# Designing a nanobody against a hemoglobin-like flavoprotein

The target is a hemoglobin-like flavoprotein from Armatimonas, or possibly one domain of it.

Target sequence: MTETQKQLLRTVLEAALAEPPAGEETLASLFYDRLFTVAPGVRPLFHNRLSIQEEKFTQMLVMLHNSLDRLDHLVPTVWQSGRNHKLYGAESAHYEVVGEVLLWALGEKLGPESLTEEVRAAWNEFYNLLSLIMQEAAESG

Starting nanobody: QLQLVESGGGLVQAGGSMRLSCAASRNIVTYSVGWHRQAPGKQRELVAKILIDNAEYADSVKGRFTISRDNTKNTVYLQMNSLKVEDTAVYYCAAENYVDGQSYWGQGTQVTVSS

This is the structural model for those sequences.
Amino acid sequence: MTETQKQLLRTVLEAALAEPPAGEETLASLFYDRLFTVAPGVRPLFHNRLSIQEEKFTQMLVMLHNSLDRLDHLVPTVWQSGRNHKLYGAESAHYEVVGEVLLWALGEKLGPESLTEEVRAAWNEFYNLLSLIMQEAAESG
Amino acid sequence: QLQLVESGGGLVQAGGSMRLSCAASRNIVTYSVGWHRQAPGKQRELVAKILIDNAEYADSVKGRFTISRDNTKNTVYLQMNSLKVEDTAVYYCAAENYVDGQSYWGQGTQVTVSS
Repeated sequence: MTETQKQLLRTVLEAALAEPPAGEETLASLFYDRLFTVAPGVRPLFHNRLSIQEEKFTQMLVMLHNSLDRLDHLVPTVWQSGRNHKLYGAESAHYEVVGEVLLWALGEKLGPESLTEEVRAAWNEFYNLLSLIMQEAAESG
Repeated sequence: QLQLVESGGGLVQAGGSMRLSCAASRNIVTYSVGWHRQAPGKQRELVAKILIDNAEYADSVKGRFTISRDNTKNTVYLQMNSLKVEDTAVYYCAAENYVDGQSYWGQGTQVTVSS
């Protein structure tokens, strides 16, 4: 990823993770509402209460944002996440759906004009990297 | 097992450019992949390594060499510009799994820089 792409992602994540105005949904809430609507078959893979899942989602995205200058620092945490998903039955097709829902949620949170072609491309490159690490972990051992 | 195959070596004039490729037999996204070189009678030295997009270089090659990766092809590249006679060596690709520390080496490719 280029420095320009990293800066685009930094800007998008800062805006999307900002505390929402009263009455508006968080990025995490948008993500899980949409995920369970478009892929109801994944719901049994989640054993925690939704509020706990949303908190973990938000914490992961904060960590991803803070690591954009050193993406190699993500490897242990993202790898372990892939191991946990495999343990709970996540499959490669699930990663594609998750990526699409996450990009949709960013657009809903920020408005469609914020998802320029350059932002979409940067996000897809970043997500594909994370997905590759998680799937490699799932195929280990 | 992970297998690494280097290619792209050969003869080049000083001041010229060359690109080495290291093709991996499977996904290397969690690997720190590097290029090492060994000139006759010298110790093997690290030239460059990359994990994800974080690249590190030996001082002797900074600004002249660029390491990059293409995860869709399981391949790591070393672009070598402004080549010098002292860059003459056998170049080895090496990969270390960042998570468990397992290491793998290629068989090397000769780079010869003529004056």

The site is mostly helical. Target residues Leu71, Val75, Pro76, Trp79, Leu129, Leu132 and Ile133 offer nonpolar surface, while Lys6, Asp72 and Glu136 supply charges. The nanobody meets them with its three binding loops, CDR1, CDR2 and CDR3. Numbering runs sequentially along each chain and follows no antibody scheme.

None of these binders has been made or tested; structures and outcomes alike are computed.

## Candidate 1

Mutating aspartate 53 to glutamate and asparagine 54 to serine, both in CDR2, is predicted to weaken binding. In the starting nanobody, Asp53 forms a salt bridge with target Lys6 and touches Leu71, while Asn54 rests against target Asp72. The mutant cannot be placed reliably, and neither mutation can be blamed alone. The starting nanobody remains the working design.

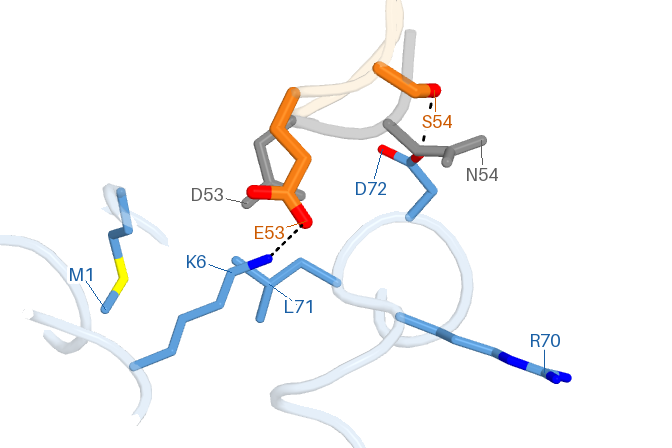
Aspartate 53 to glutamate and asparagine 54 to serine, with old side chains gray, new ones orange, and target residues including Lys6 and Asp72 blue. Dashes in these pictures mark polar contacts in a single prediction; a bond that most other predictions lack is treated as absent in the text.

## Candidate 2

Asparagine 54 to histidine is expected to make the binder superior to the working design. His54 keeps the contact with target Asp72 and also reaches Arg70, so its larger ring may cover more surface. The mutation is carried forward.

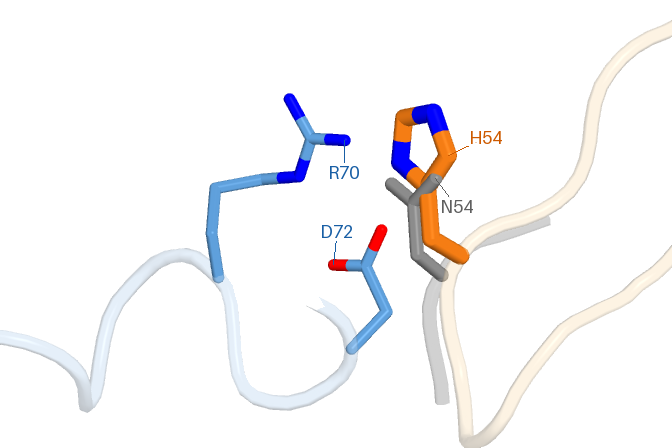
Asparagine 54 to histidine, with target Arg70 and Asp72.

## Candidate 3

Compared with the working design, the binder carrying leucine 51 to aspartate and aspartate 53 to phenylalanine shows a predicted loss of affinity. In CDR2, position 51 loses its contact with target Asp72. Phe53 gives up the Lys6 salt bridge, lies against target Leu71, Val75 and Leu129, and makes a backbone hydrogen bond to Met1. The whole binder shifts, and the new contacts apparently fail to repay the losses.

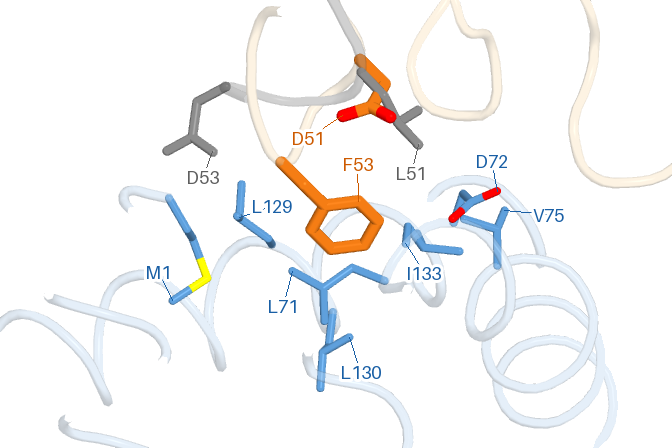
Leucine 51 to aspartate and aspartate 53 to phenylalanine near target Met1, Leu71 and Asp72, with the old binder superimposed on the new pose.

## Candidate 4

Incorporating histidine 54 to aspartate is expected to reduce affinity sharply. His54 touches target Arg70 and Asp72, whereas the mutant has no dependable placement. Repulsion between the new carboxylate and Asp72 is a plausible cause.

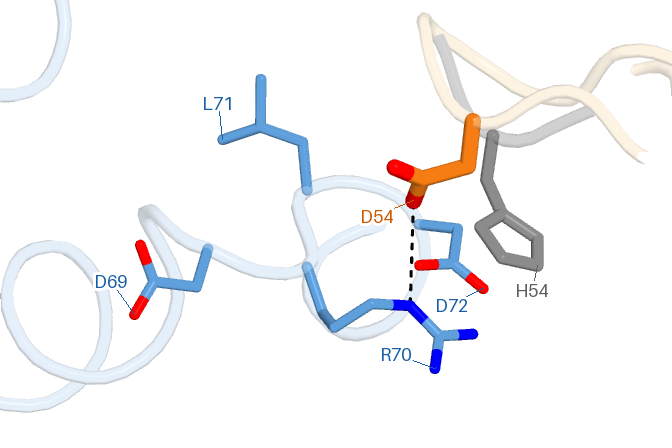
Histidine 54 to aspartate, with target Asp69, Arg70 and Asp72.

## Candidate 5

Mutating asparagine 27 to glutamate and threonine 30 to glutamine, in CDR1, greatly weakens predicted binding. Asn27 grazes target Leu132 and Glu136, and Thr30 sits against target Trp79 and Ile133. The mutant's position is uncertain. An acid near Glu136 could be responsible, as could a longer polar side chain on nonpolar surface.

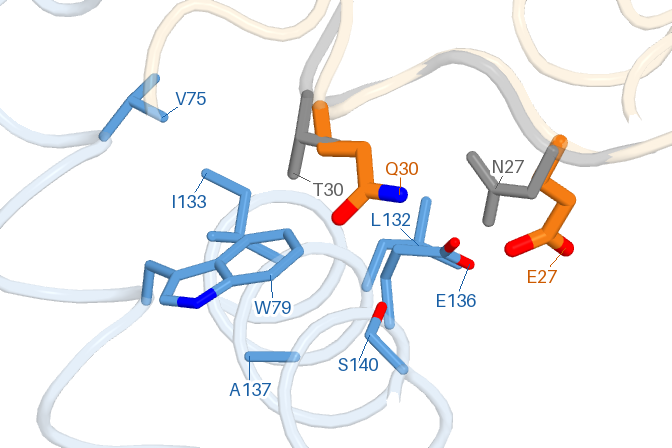
Asparagine 27 to glutamate and threonine 30 to glutamine, superimposed on the earlier pose, with target Trp79, Ile133 and Glu136.

## Candidate 6

Asparagine 97 to tyrosine with valine 99 to phenylalanine, in CDR3, yields a binder predicted to surpass the working design. Asn97 has no stable partner, but Tyr97 hydrogen-bonds to target Glu136. Phe99 extends valine's contact with target Trp79 to Val75 and Pro76, a nonpolar patch suited to a broad ring.

Meanwhile, binder Arg26 loses its salt bridge to Glu136, and binder Thr30 trades contact with target Ile133 for a hydrogen bond to Glu136. Both mutations are kept, their separate contributions unknown.

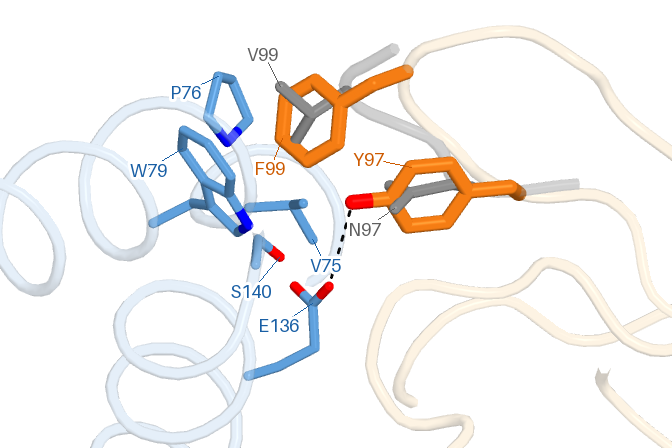
Asparagine 97 to tyrosine and valine 99 to phenylalanine, with target Val75, Pro76, Trp79 and Glu136.

## Candidate 7

Relative to the working design, the binder carrying leucine 51 to valine shows a large loss of computed affinity. Both side chains touch target Asp72, and binder Tyr97 even gains a hydrogen bond to target Trp79. Valine may be too short, but the contacts do not explain the loss.

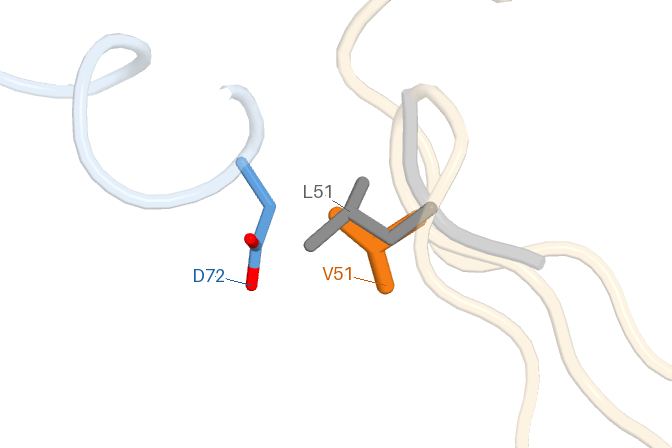
Leucine 51 to valine, with target Asp72.

## Candidate 8

Incorporating aspartate 53 to leucine, tyrosine 98 to isoleucine and phenylalanine 99 to tyrosine is predicted to reduce affinity greatly. Leucine cannot form the salt bridge to target Lys6, and the CDR3 mutations alter the rings covering target Val75, Pro76 and Trp79. With three mutations and no trustworthy pose, the cause stays unresolved.

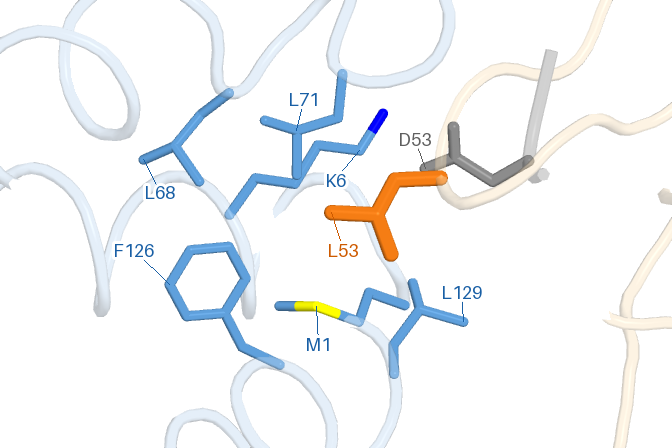
Aspartate 53 to leucine, with target Met1, Lys6 and Leu71.

## Candidate 9

Threonine 30 to valine improves predicted binding. Replacing a hydroxyl with a methyl removes the hydrogen bond to target Glu136, yet preserves packing against Val75 and Glu136 and adds Ile133. Nonpolar contact seems worth more here than that bond. Val30 joins the working design.

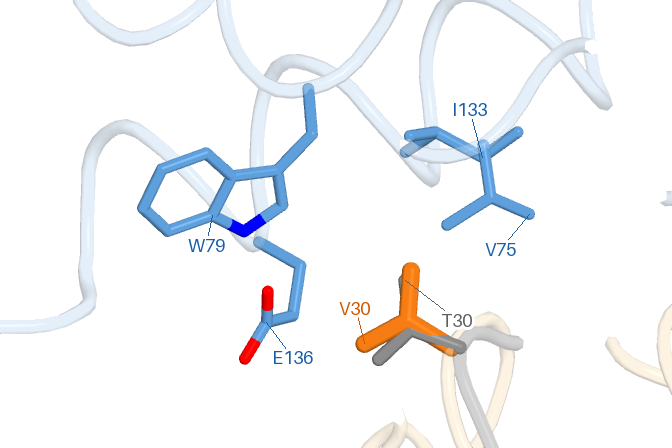
Threonine 30 to valine, with target Val75, Ile133 and Glu136.

## Candidate 10

Isoleucine 52 to leucine, in CDR2, is expected to make the binder inferior to the working design. Both isomers touch target Leu71, Asp72, Val75 and Leu129. Binder Asn27 and Asp53 gain hydrogen bonds to the target backbone, but Asp53 also comes close to the like-charged Asp72. That repulsion, or a poorer fit of leucine's branching, may outweigh the gains.

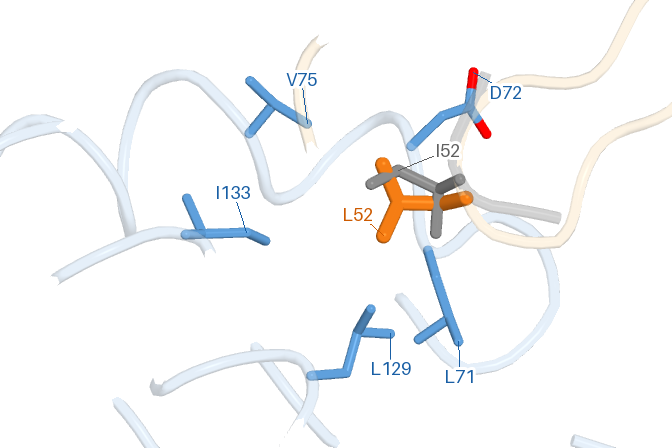
Isoleucine 52 to leucine, with target Leu71, Asp72, Val75 and Leu129.

## Candidate 11

Compared with the working design, the binder carrying leucine 51 to phenylalanine, aspartate 53 to glutamate and histidine 54 to asparagine shows a predicted gain in affinity. Phe51 touches target Val75 as well as Asp72. The longer Glu53 retains target Lys6 and Leu71 and adds a hydrogen bond to the Met1 backbone. Asn54 gives up target Arg70 but hydrogen-bonds to Asp72, and binder Asn27 bonds to the backbone of target Leu132.

All three mutations are kept. Glu53 also appears in the weaker candidate 1, and Asn54 reverses candidate 2, so their value may depend on their neighbors, or Phe51 may carry the gain.

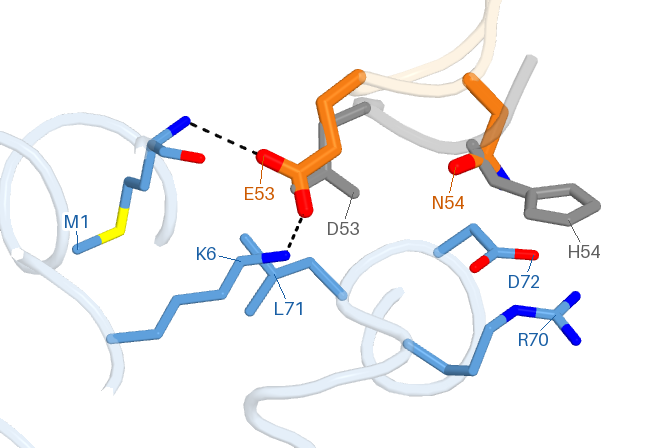
Aspartate 53 to glutamate and histidine 54 to asparagine, with target Met1, Lys6 and Asp72.

## Candidate 12

Incorporating valine 30 to leucine is expected to reduce affinity. Leu30 still meets target Val75, Ile133 and Glu136, but binder Asn27 loses its contacts with Leu132 and Glu136, and binder Tyr97 its hydrogen bond to Glu136. The extra bulk probably displaces these residues.

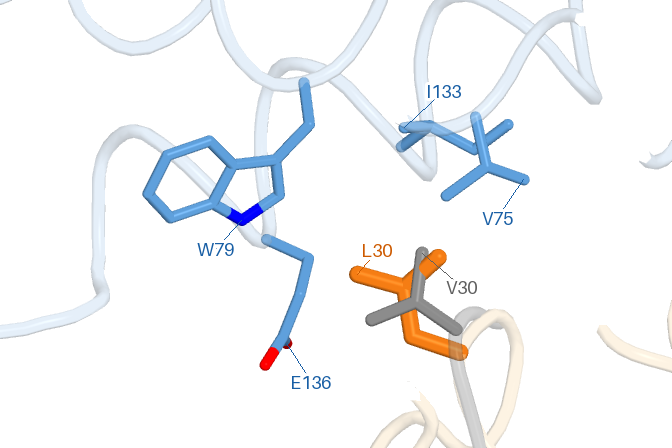
Valine 30 to leucine, with target Val75, Ile133 and Glu136.

## Candidate 13

Tyrosine 31 to alanine, in CDR1, severely weakens modelled binding. Tyr31 only brushes target Glu136, and alanine makes no lasting contact. However, binder Val30 exchanges target Val75 and Glu136 for Trp79, and binder Asn27 loses its bond to the target backbone. The ring may therefore support the loop's shape.

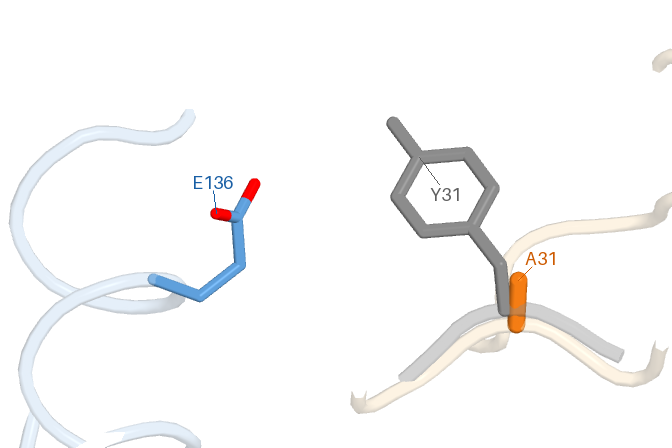
Tyrosine 31 to alanine, with target Glu136.

## Candidate 14

Tyrosine 97 to lysine with tyrosine 98 to methionine is predicted to leave the binder far inferior to the working design. Lys97 replaces the hydrogen bond to target Glu136 with a salt bridge and also bonds to Ser140. Met98 keeps target Val75 but loses Pro76. Binder Val30 also leaves Val75, and binder Asn54 loses its bond to target Asp72. Flexible chains may be poor substitutes for these rings, even with a new charge pair.

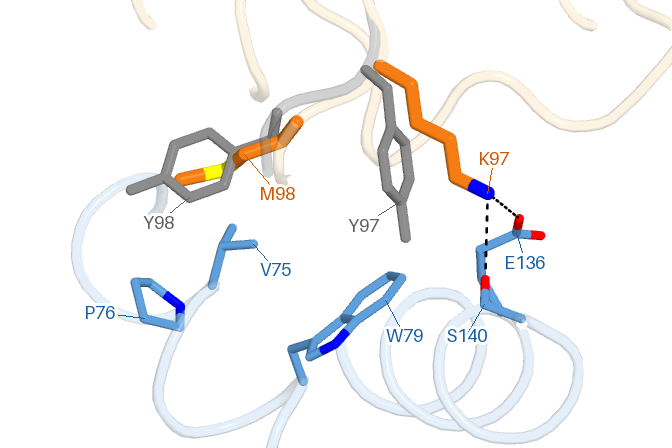
Tyrosine 97 to lysine and tyrosine 98 to methionine, with target Val75, Pro76, Glu136 and Ser140.

## Candidate 15

Against the working design, the binder carrying isoleucine 52 to arginine shows a steep loss of predicted affinity. Ile52 nestles among target Leu71, Asp72, Val75 and Leu129, while the mutant finds no convincing position. Despite Asp72, this mostly nonpolar spot seems unsuited to a long, charged side chain.

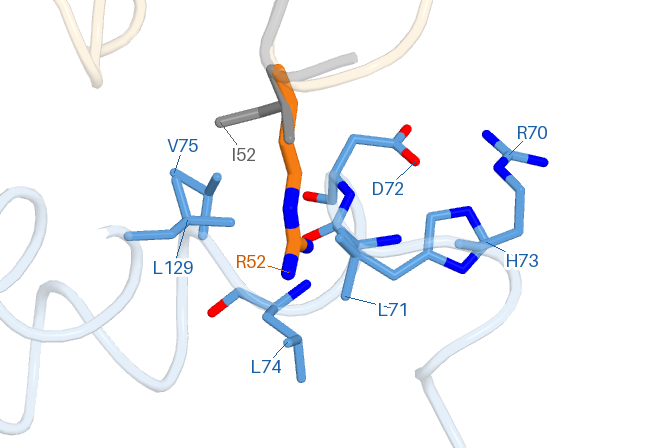
Isoleucine 52 to arginine, superimposed on the earlier pose, with target Leu71, Asp72, Val75 and Leu129.

## Candidate 16

Incorporating phenylalanine 51 to tyrosine is expected to leave affinity about the same. Tyr51 keeps target Asp72 but loses Val75, suggesting that the latter contact is dispensable. The working design retains Phe51.

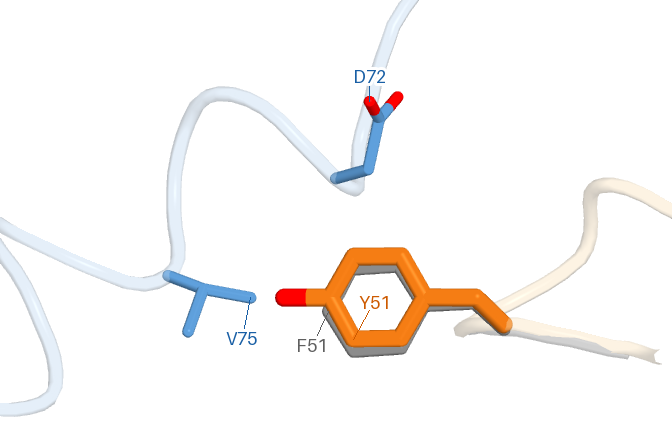
Phenylalanine 51 to tyrosine, with target Asp72 and Val75.

## Candidate 17

Phenylalanine 99 to leucine weakens predicted binding. Leu99 holds target Trp79 but no longer reaches Val75 or Pro76. New contacts from binder Tyr97 and Tyr98 to Trp79 apparently cannot replace the ring's coverage, so Phe99 stays.

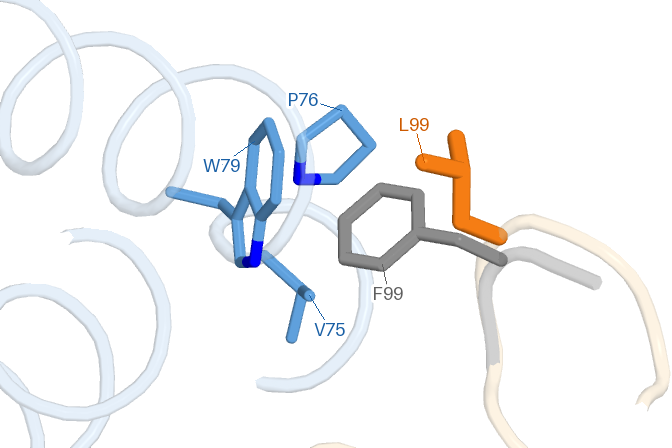
Phenylalanine 99 to leucine, with target Val75, Pro76 and Trp79.

## The final design and what the target wants

Candidate 11 is the best overall, with a confidently modelled interface and far better predicted binding than the start. It differs from the start by threonine 30 to valine, leucine 51 to phenylalanine, aspartate 53 to glutamate, asparagine 97 to tyrosine and valine 99 to phenylalanine.

Final sequence: QLQLVESGGGLVQAGGSMRLSCAASRNIVVYSVGWHRQAPGKQRELVAKIFIENAEYADSVKGRFTISRDNTKNTVYLQMNSLKVEDTAVYYCAAEYYFDGQSYWGQGTQVTVSS

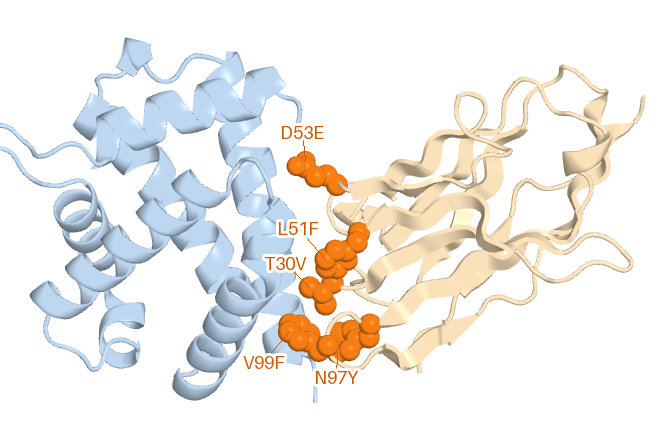
The final complex, with the target pale blue, the binder pale orange and side chains that differ from the start as orange spheres.

The predictions favor closely fitted nonpolar side chains on the target's helices: binder Val29 and Val30 around target Ile133, binder Ile52 among target Leu71, Val75 and Leu129, and the rings of binder Tyr98 and Phe99 over the patch of Val75, Pro76 and Trp79. Binder position 51 accepts phenylalanine or tyrosine, and Tyr31 is worth keeping despite its scant contact.

They also favor matched polar partners: binder Glu53 with target Lys6, Asn54 or perhaps histidine with target Asp72, Tyr97 with target Glu136, and Asn27 with the backbone of target Leu132. They disfavor acids facing Asp72, arginine or leucine at binder position 52, valine at 51, extra bulk at 30, and removal of the rings at 31 and 99.